Side-chain changes in a minibinder against a Flavobacteriia glutaredoxin

This site on a glutaredoxin from Flavobacteriia posed a problem of mixed chemistry. Its mostly helical surface set aromatic rings and small nonpolar side chains among polar and charged groups, so a binder had to cover the greasy parts without stranding the polar ones away from water.

Target sequence: MKVVLYGKRGHAYSVAFKNYLKCTDVVFEYKDISIDEQASEHTKMLYGGALKVPTLFVNDKVYLTPTTDEFNSIIKELY

Starting minibinder, 70 residues: SNEPLTEEMKALRREMLAMLRDAYRTVRDPGLRREIRAITRQARAATSRGELLRTFEDFFRLLEKIAAAQ

Here is the predicted structure of the unmutated complex.
């Protein structure tokens, strides 16, 4: 199982998602698109040129700017 | 989970508290300001991992409400 979260420093919602995951047992990788060039370019491809966050990857699935309810549902399936 | 808070979890709580303070400085809606204060108190009172996780969930919902009010 592979979990990756794209976020951005200063974006409250993406930082809150990161910190929640850090308090769970879910193993994940966090990438800050303001400093990670590859994640920034990947984000532009996903959003048609825009740099939107958060983006959550679970294995082969991509969740674009999930809501709180979507995020909770996704994370609950992981544990 | 009754596990006590680790030092990392305490640091994450401090970050959430800072975000709540910033929200309180900018949010004008009285109802949302009351919720900010309530979640701030809840976060300060949390002593276990489970209590902190529940506080994060309430914090997420608050952030959504704040965004919808703009």
């Amino acid at each position: 199982m592979k979990v990756v979260l794209y976020g951005k420093r200063g974006h409250a919602y993406s930082v809150a998602f990161k910190n929640y995951l850090k308090c769970t047992d879910v193993v994940f990788e966090y990438k800050d698109i303001s400093i990670d060039e590859q994640a920034s370019e990947h984000t532009k491809m996903l959003y048609g040129g825009a740099l939107k966050v958060p983006t959550l990857f679970v294995n082969d699935k991509v969740y674009l700017t999930p809501t709180t309810d979507e995020f909770n549902s996704i994370i609950k399936e992981l544990y | 989970s009754n596990e006590p808070l680790t030092e990392e979890m305490k640091a994450l709580r401090r970050e959430m508290l800072a975000m709540l303070r910033d929200a309180y400085r900018t949010v004008r809606d009285p109802g949302l300001r009351r919720e900010i204060r309530a979640i701030t108190r809840q976060a300060r009172a949390a002593t276990s991992r489970g209590e902190l996780l529940r506080t994060f969930e309430d914090f997420f919902r608050l952030l959504e409400k704040i965004a919808a009010a703009q």

All structures and binding outcomes here were computed, and none was measured.

In the starting model, binder helix 3 laid L53, F56, F59, F60 and L63 along the target, flanked by R49 and E64. Helix 1 added L12, E15 and M19. Below, residues belong to the binder unless marked as the target's.

The first mutant, F56I with L63M, was predicted to perform far worse against the target than the starting design. F56 had rested against target N19, Y20 and C23, and L63 against target A12 and Y13. The mutant could not be placed reliably, so there were no new contacts to compare. Loss of the broad ring was a plausible cause, but the two mutations were not separated.

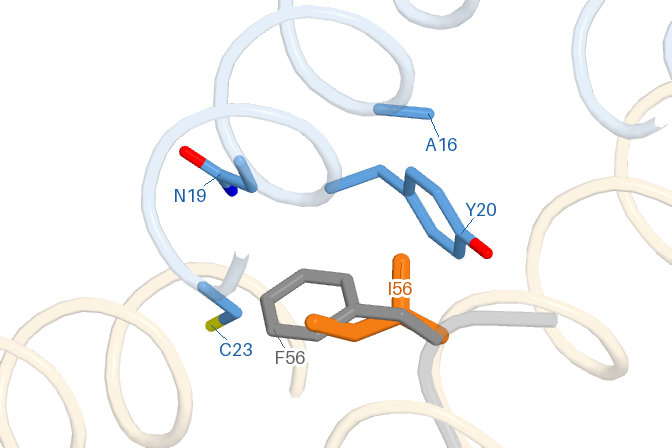
F56I near target A16, N19, Y20 and C23, with the old side chain gray, the new one orange and target residues blue. Each close-up shows one of several predicted models, with close polar atoms joined by dashes; the text counts only contacts that most of the models share.

L12A made the binder much stickier in the prediction. Leucine had touched target N19, K22 and C23, whereas alanine reached only N19. Along helix 1, E8 now met target K22, M9 met target C23 and E15 met target V15, although R49 lost its salt bridge to target D25. The smaller side chain probably let the helix settle closer. This became the best design so far.

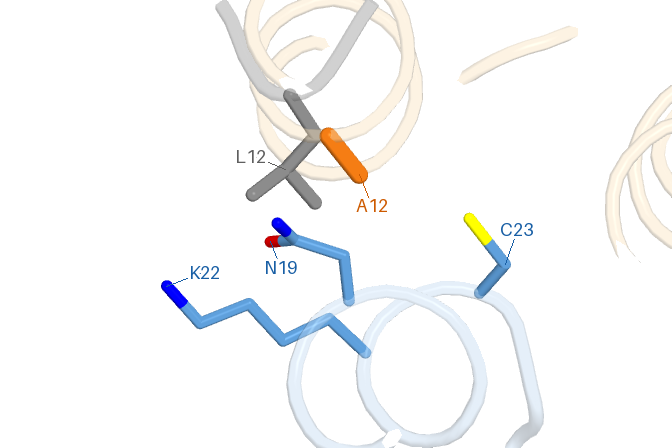
L12A beside target N19, K22 and C23.

Introducing E8S and R49K into that design lowered predicted binding. Serine only grazed target K22, where glutamate had packed. Lysine left target C23 for T24 and formed a salt bridge with target D25, but E3 also came near that like-charged aspartate. The new ion pair apparently did not cover the costs, which could not be assigned to either mutation alone.

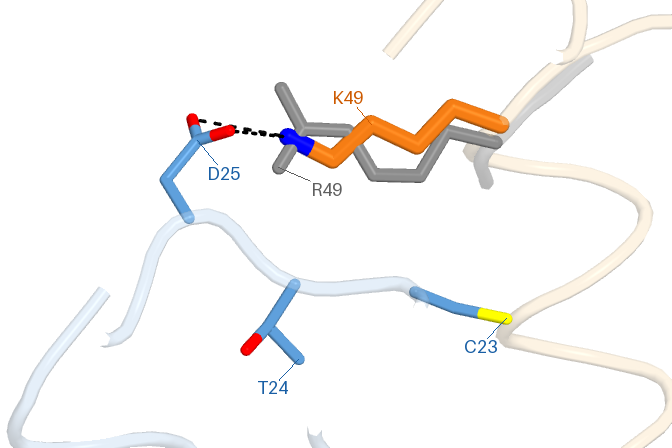
R49K beside target C23, T24 and D25.

Predicted binding with S1N held about level. Neither residue at this loop position made steady contact with the target. Packing of E15 on target N19 and of M19 on target V15 dropped away at no evident cost. The mutation was not kept.

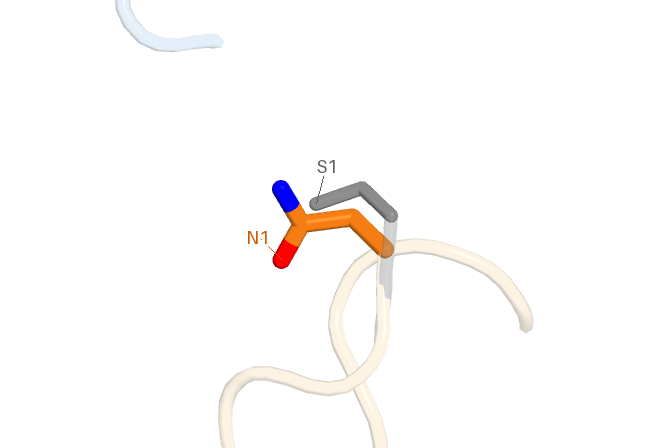
S1N, with no target residue close enough to draw.

The next change was F60H, and the computed outcome was a steep decline. Phenylalanine had sat among target A16, F17, Y20, T68, F71 and N72. Histidine gained a hydrogen bond to the backbone of target A16 but no longer reached F71 or N72. Burying a polar ring in this largely nonpolar hollow probably cost more than the bond repaid.

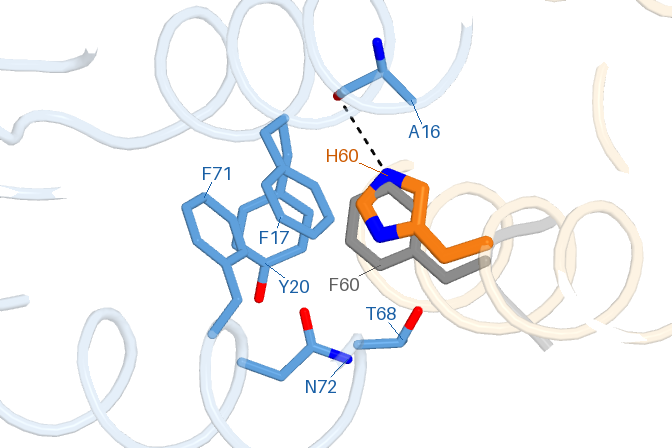
F60H among target A16, F17, Y20, T68, F71 and N72.

The E8Y mutant was predicted to do worse than the best design so far. Tyrosine lay against target K22 just as glutamate had, so the contacts did not explain the drop. A negative charge near the lysine may have helped even without a salt bridge.

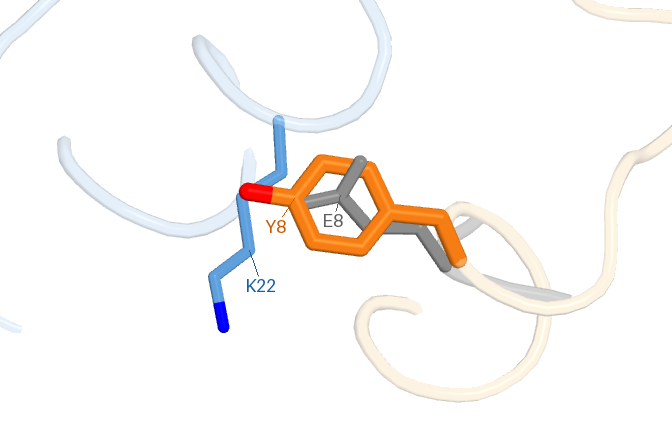
E8Y beside target K22.

R49F left the binder far less sticky in the model. Arginine had leaned on target C23, while the phenylalanine mutant had no trustworthy bound arrangement. A rigid, uncharged ring may have suited this edge of the site poorly, given the acidic target D25 nearby.

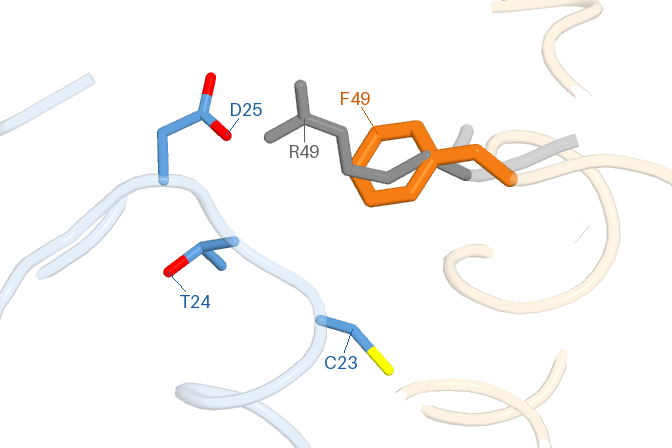
R49F near target C23, T24 and D25.

Introducing A12Y and E15S together sharply lowered expected binding. Tyrosine spanned target N19, K22 and C23, as the original leucine had, while E8 came off target K22 and L52 off target C23. Serine kept the hydrogen bond to target N19 but gave up glutamate's packing on target V15 and N19. The result fitted the idea that bulk at position 12 held the helix away, though E15S may have shared the blame.

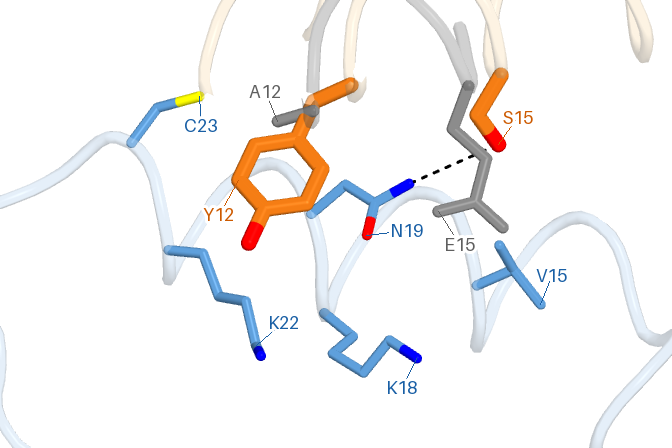
A12Y and E15S with target V15, K18, N19, K22 and C23.

Modelled binding with R49M and L53I worsened greatly. Methionine lay on target T24 instead of C23, and isoleucine kept target Y20 and C23 but lost Y79. E3 again approached target D25, now with no positive charge at position 49 to offset the repulsion. Isoleucine is also less suited to helices than leucine, so either mutation could have mattered.

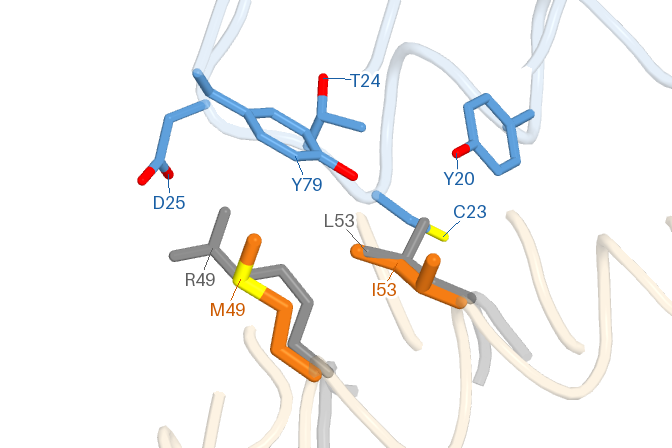
R49M and L53I with target Y20, C23, T24, D25 and Y79.

R49L was made alone, and the predicted result was a large decline. Leucine still touched target C23, as arginine had, although L53 lost its own contact with that cysteine. Nonpolar contact alone seemed insufficient at position 49, which pointed to arginine's reach or its charged, hydrogen-bonding tip.

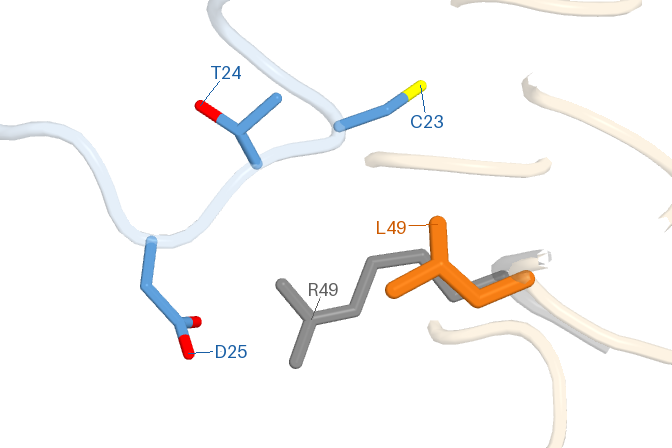
R49L beside target C23, T24 and D25.

Against the target, the R49Y mutant performed far worse in the calculation. Arginine's contact with target C23 could not be compared with a new one, because the mutant's placement was too uncertain. Adding a hydroxyl to the ring evidently did not make it a substitute for arginine.

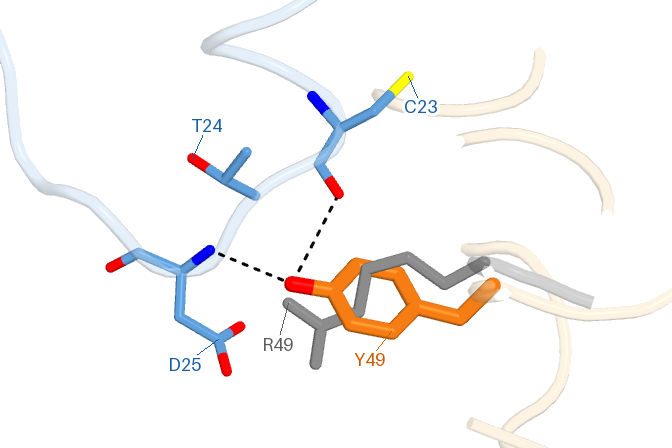
R49Y near target C23, T24 and D25.

L53A was predicted to make the binder neither more nor less sticky. Leucine had covered target Y20, C23 and Y79, whereas alanine only brushed Y20 and C23. Among other shifts, E8 formed a salt bridge with target K22, and M19 moved from target V15 to A16. These adjustments may have balanced the lost packing. The best design so far still carried only L12A.

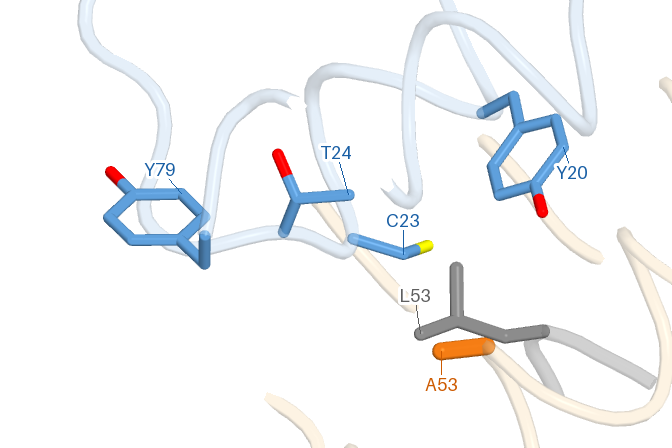
L53A with target Y20, C23, T24 and Y79.

Introducing L63F greatly reduced computed binding. Leucine had packed against target Y13, but the larger ring hardly met it. R49 regained its salt bridge to target D25, and E57 replaced F60 against target N72, without rescuing the mutant. The flat ring probably could not fit where the branched leucine did.

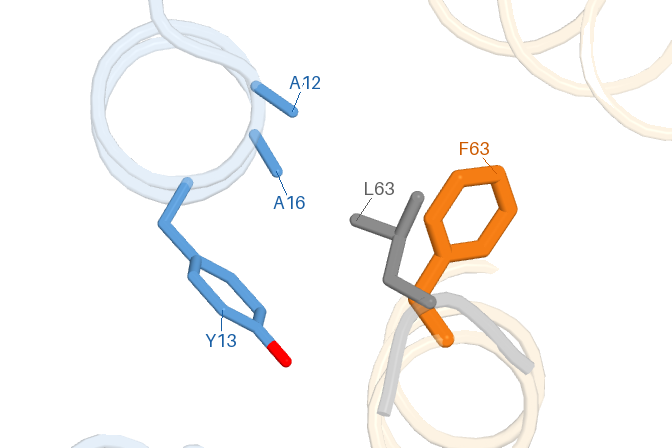
L63F beside target A12, Y13 and A16.

Predicted binding with R49W fell steeply. Tryptophan traded arginine's packing on target C23 for glancing contact with target C23, D25 and Y79, and farther along the helix E64 stopped packing on target Y13. Like the other aromatics here, it removed the charge and seemed to find no snug surface in return.

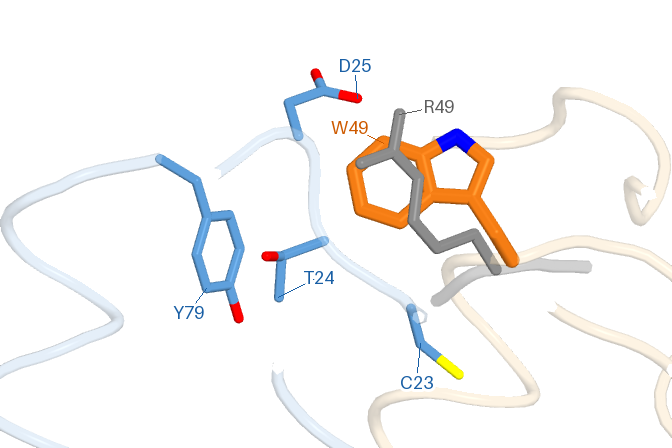
R49W with target C23, T24, D25 and Y79.

The next change was F60L, and the predicted outcome was an improvement. Leucine kept target A16, F17, T68 and F71, gave up Y20 and N72, and reached Y13. E57 took up packing on target Y20 and N72, and R49 paired with target D25, while E15 and L53 lost some packing. Taken with F60H, this suggested that the hollow favored a nonpolar side chain and did not require a ring. The best design so far now carried L12A and F60L.

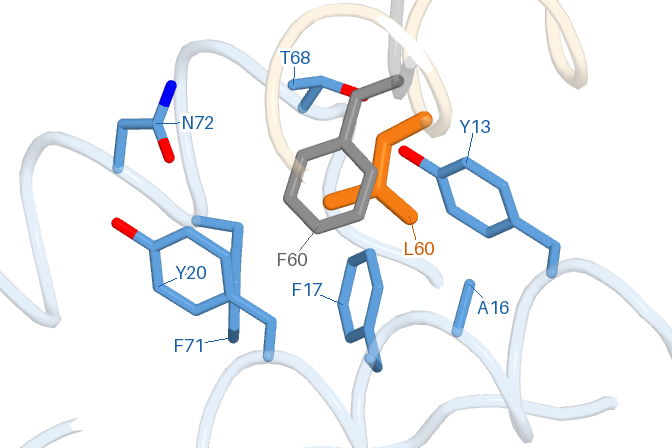
F60L among target Y13, A16, F17, Y20, T68, F71 and N72.

On that background, the F56V mutant was predicted to perform far worse. Phenylalanine had stretched across target N19, Y20 and C23, but valine reached only Y20. A new salt bridge from E15 to target K18 did not make up the difference. As the earlier mutant containing F56I had hinted, a short, branched side chain seemed unable to cover this patch.

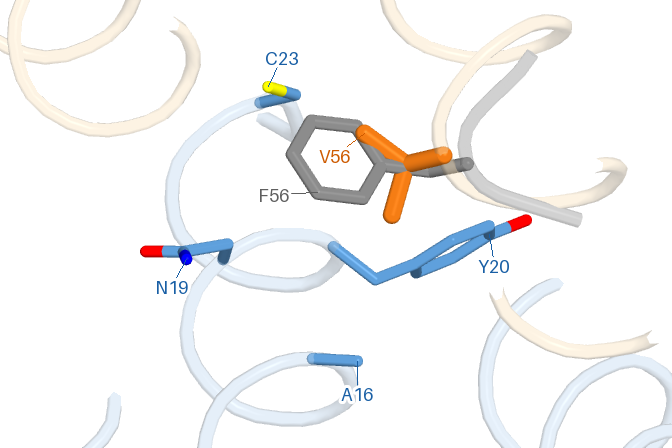
F56V beside target A16, N19, Y20 and C23.

E7P with E64R made the binder stickier in the prediction, and both were kept. Position 7 had no lasting target contact before or after. E64 had hydrogen-bonded to target Y13 and T68, including the latter's backbone. Arginine kept the bond and packing with target Y13, lay along T67 and bonded to the backbone of T65. R49 also gained a hydrogen bond to the backbone of target C23, and E57 shifted to target T68. Arginine's long reach to the target loop was the more visible explanation, but an effect of proline near the start of helix 1 could not be excluded.

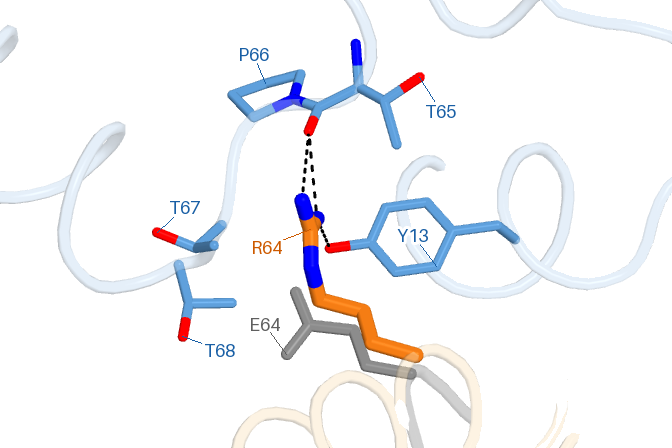
E64R with target Y13, T65, P66, T67 and T68.

The best design overall carried E7P, L12A, F60L and E64R. It was predicted to bind far better than the start, with a confidently modelled interface.

Final sequence: SNEPLTPEMKAARREMLAMLRDAYRTVRDPGLRREIRAITRQARAATSRGELLRTFEDFLRLLRKIAAAQ

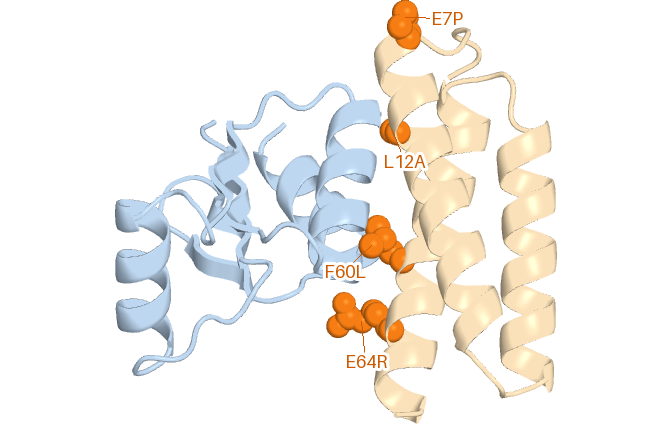
The final complex, with the target pale blue, the binder pale orange and side chains that differ from the start as orange spheres.

The predictions favored a nonpolar ridge on binder helix 3, with phenylalanine at 56 across target N19, Y20 and C23, leucine at 60 against target A16 and F17, and leucine at 63 against target Y13. Position 53 tolerated alanine. Arginine was favored at both ends of the ridge, clearly at 49 beside target C23 and D25, and more tentatively at 64, where it was tested only with P7. On helix 1, the models preferred a small residue at 12 and glutamate at 8, facing target K22. They argued against bulk at 12, a short branched residue at 56, a polar ring at 60, an aromatic ring at 63, and aromatic or aliphatic replacements for R49.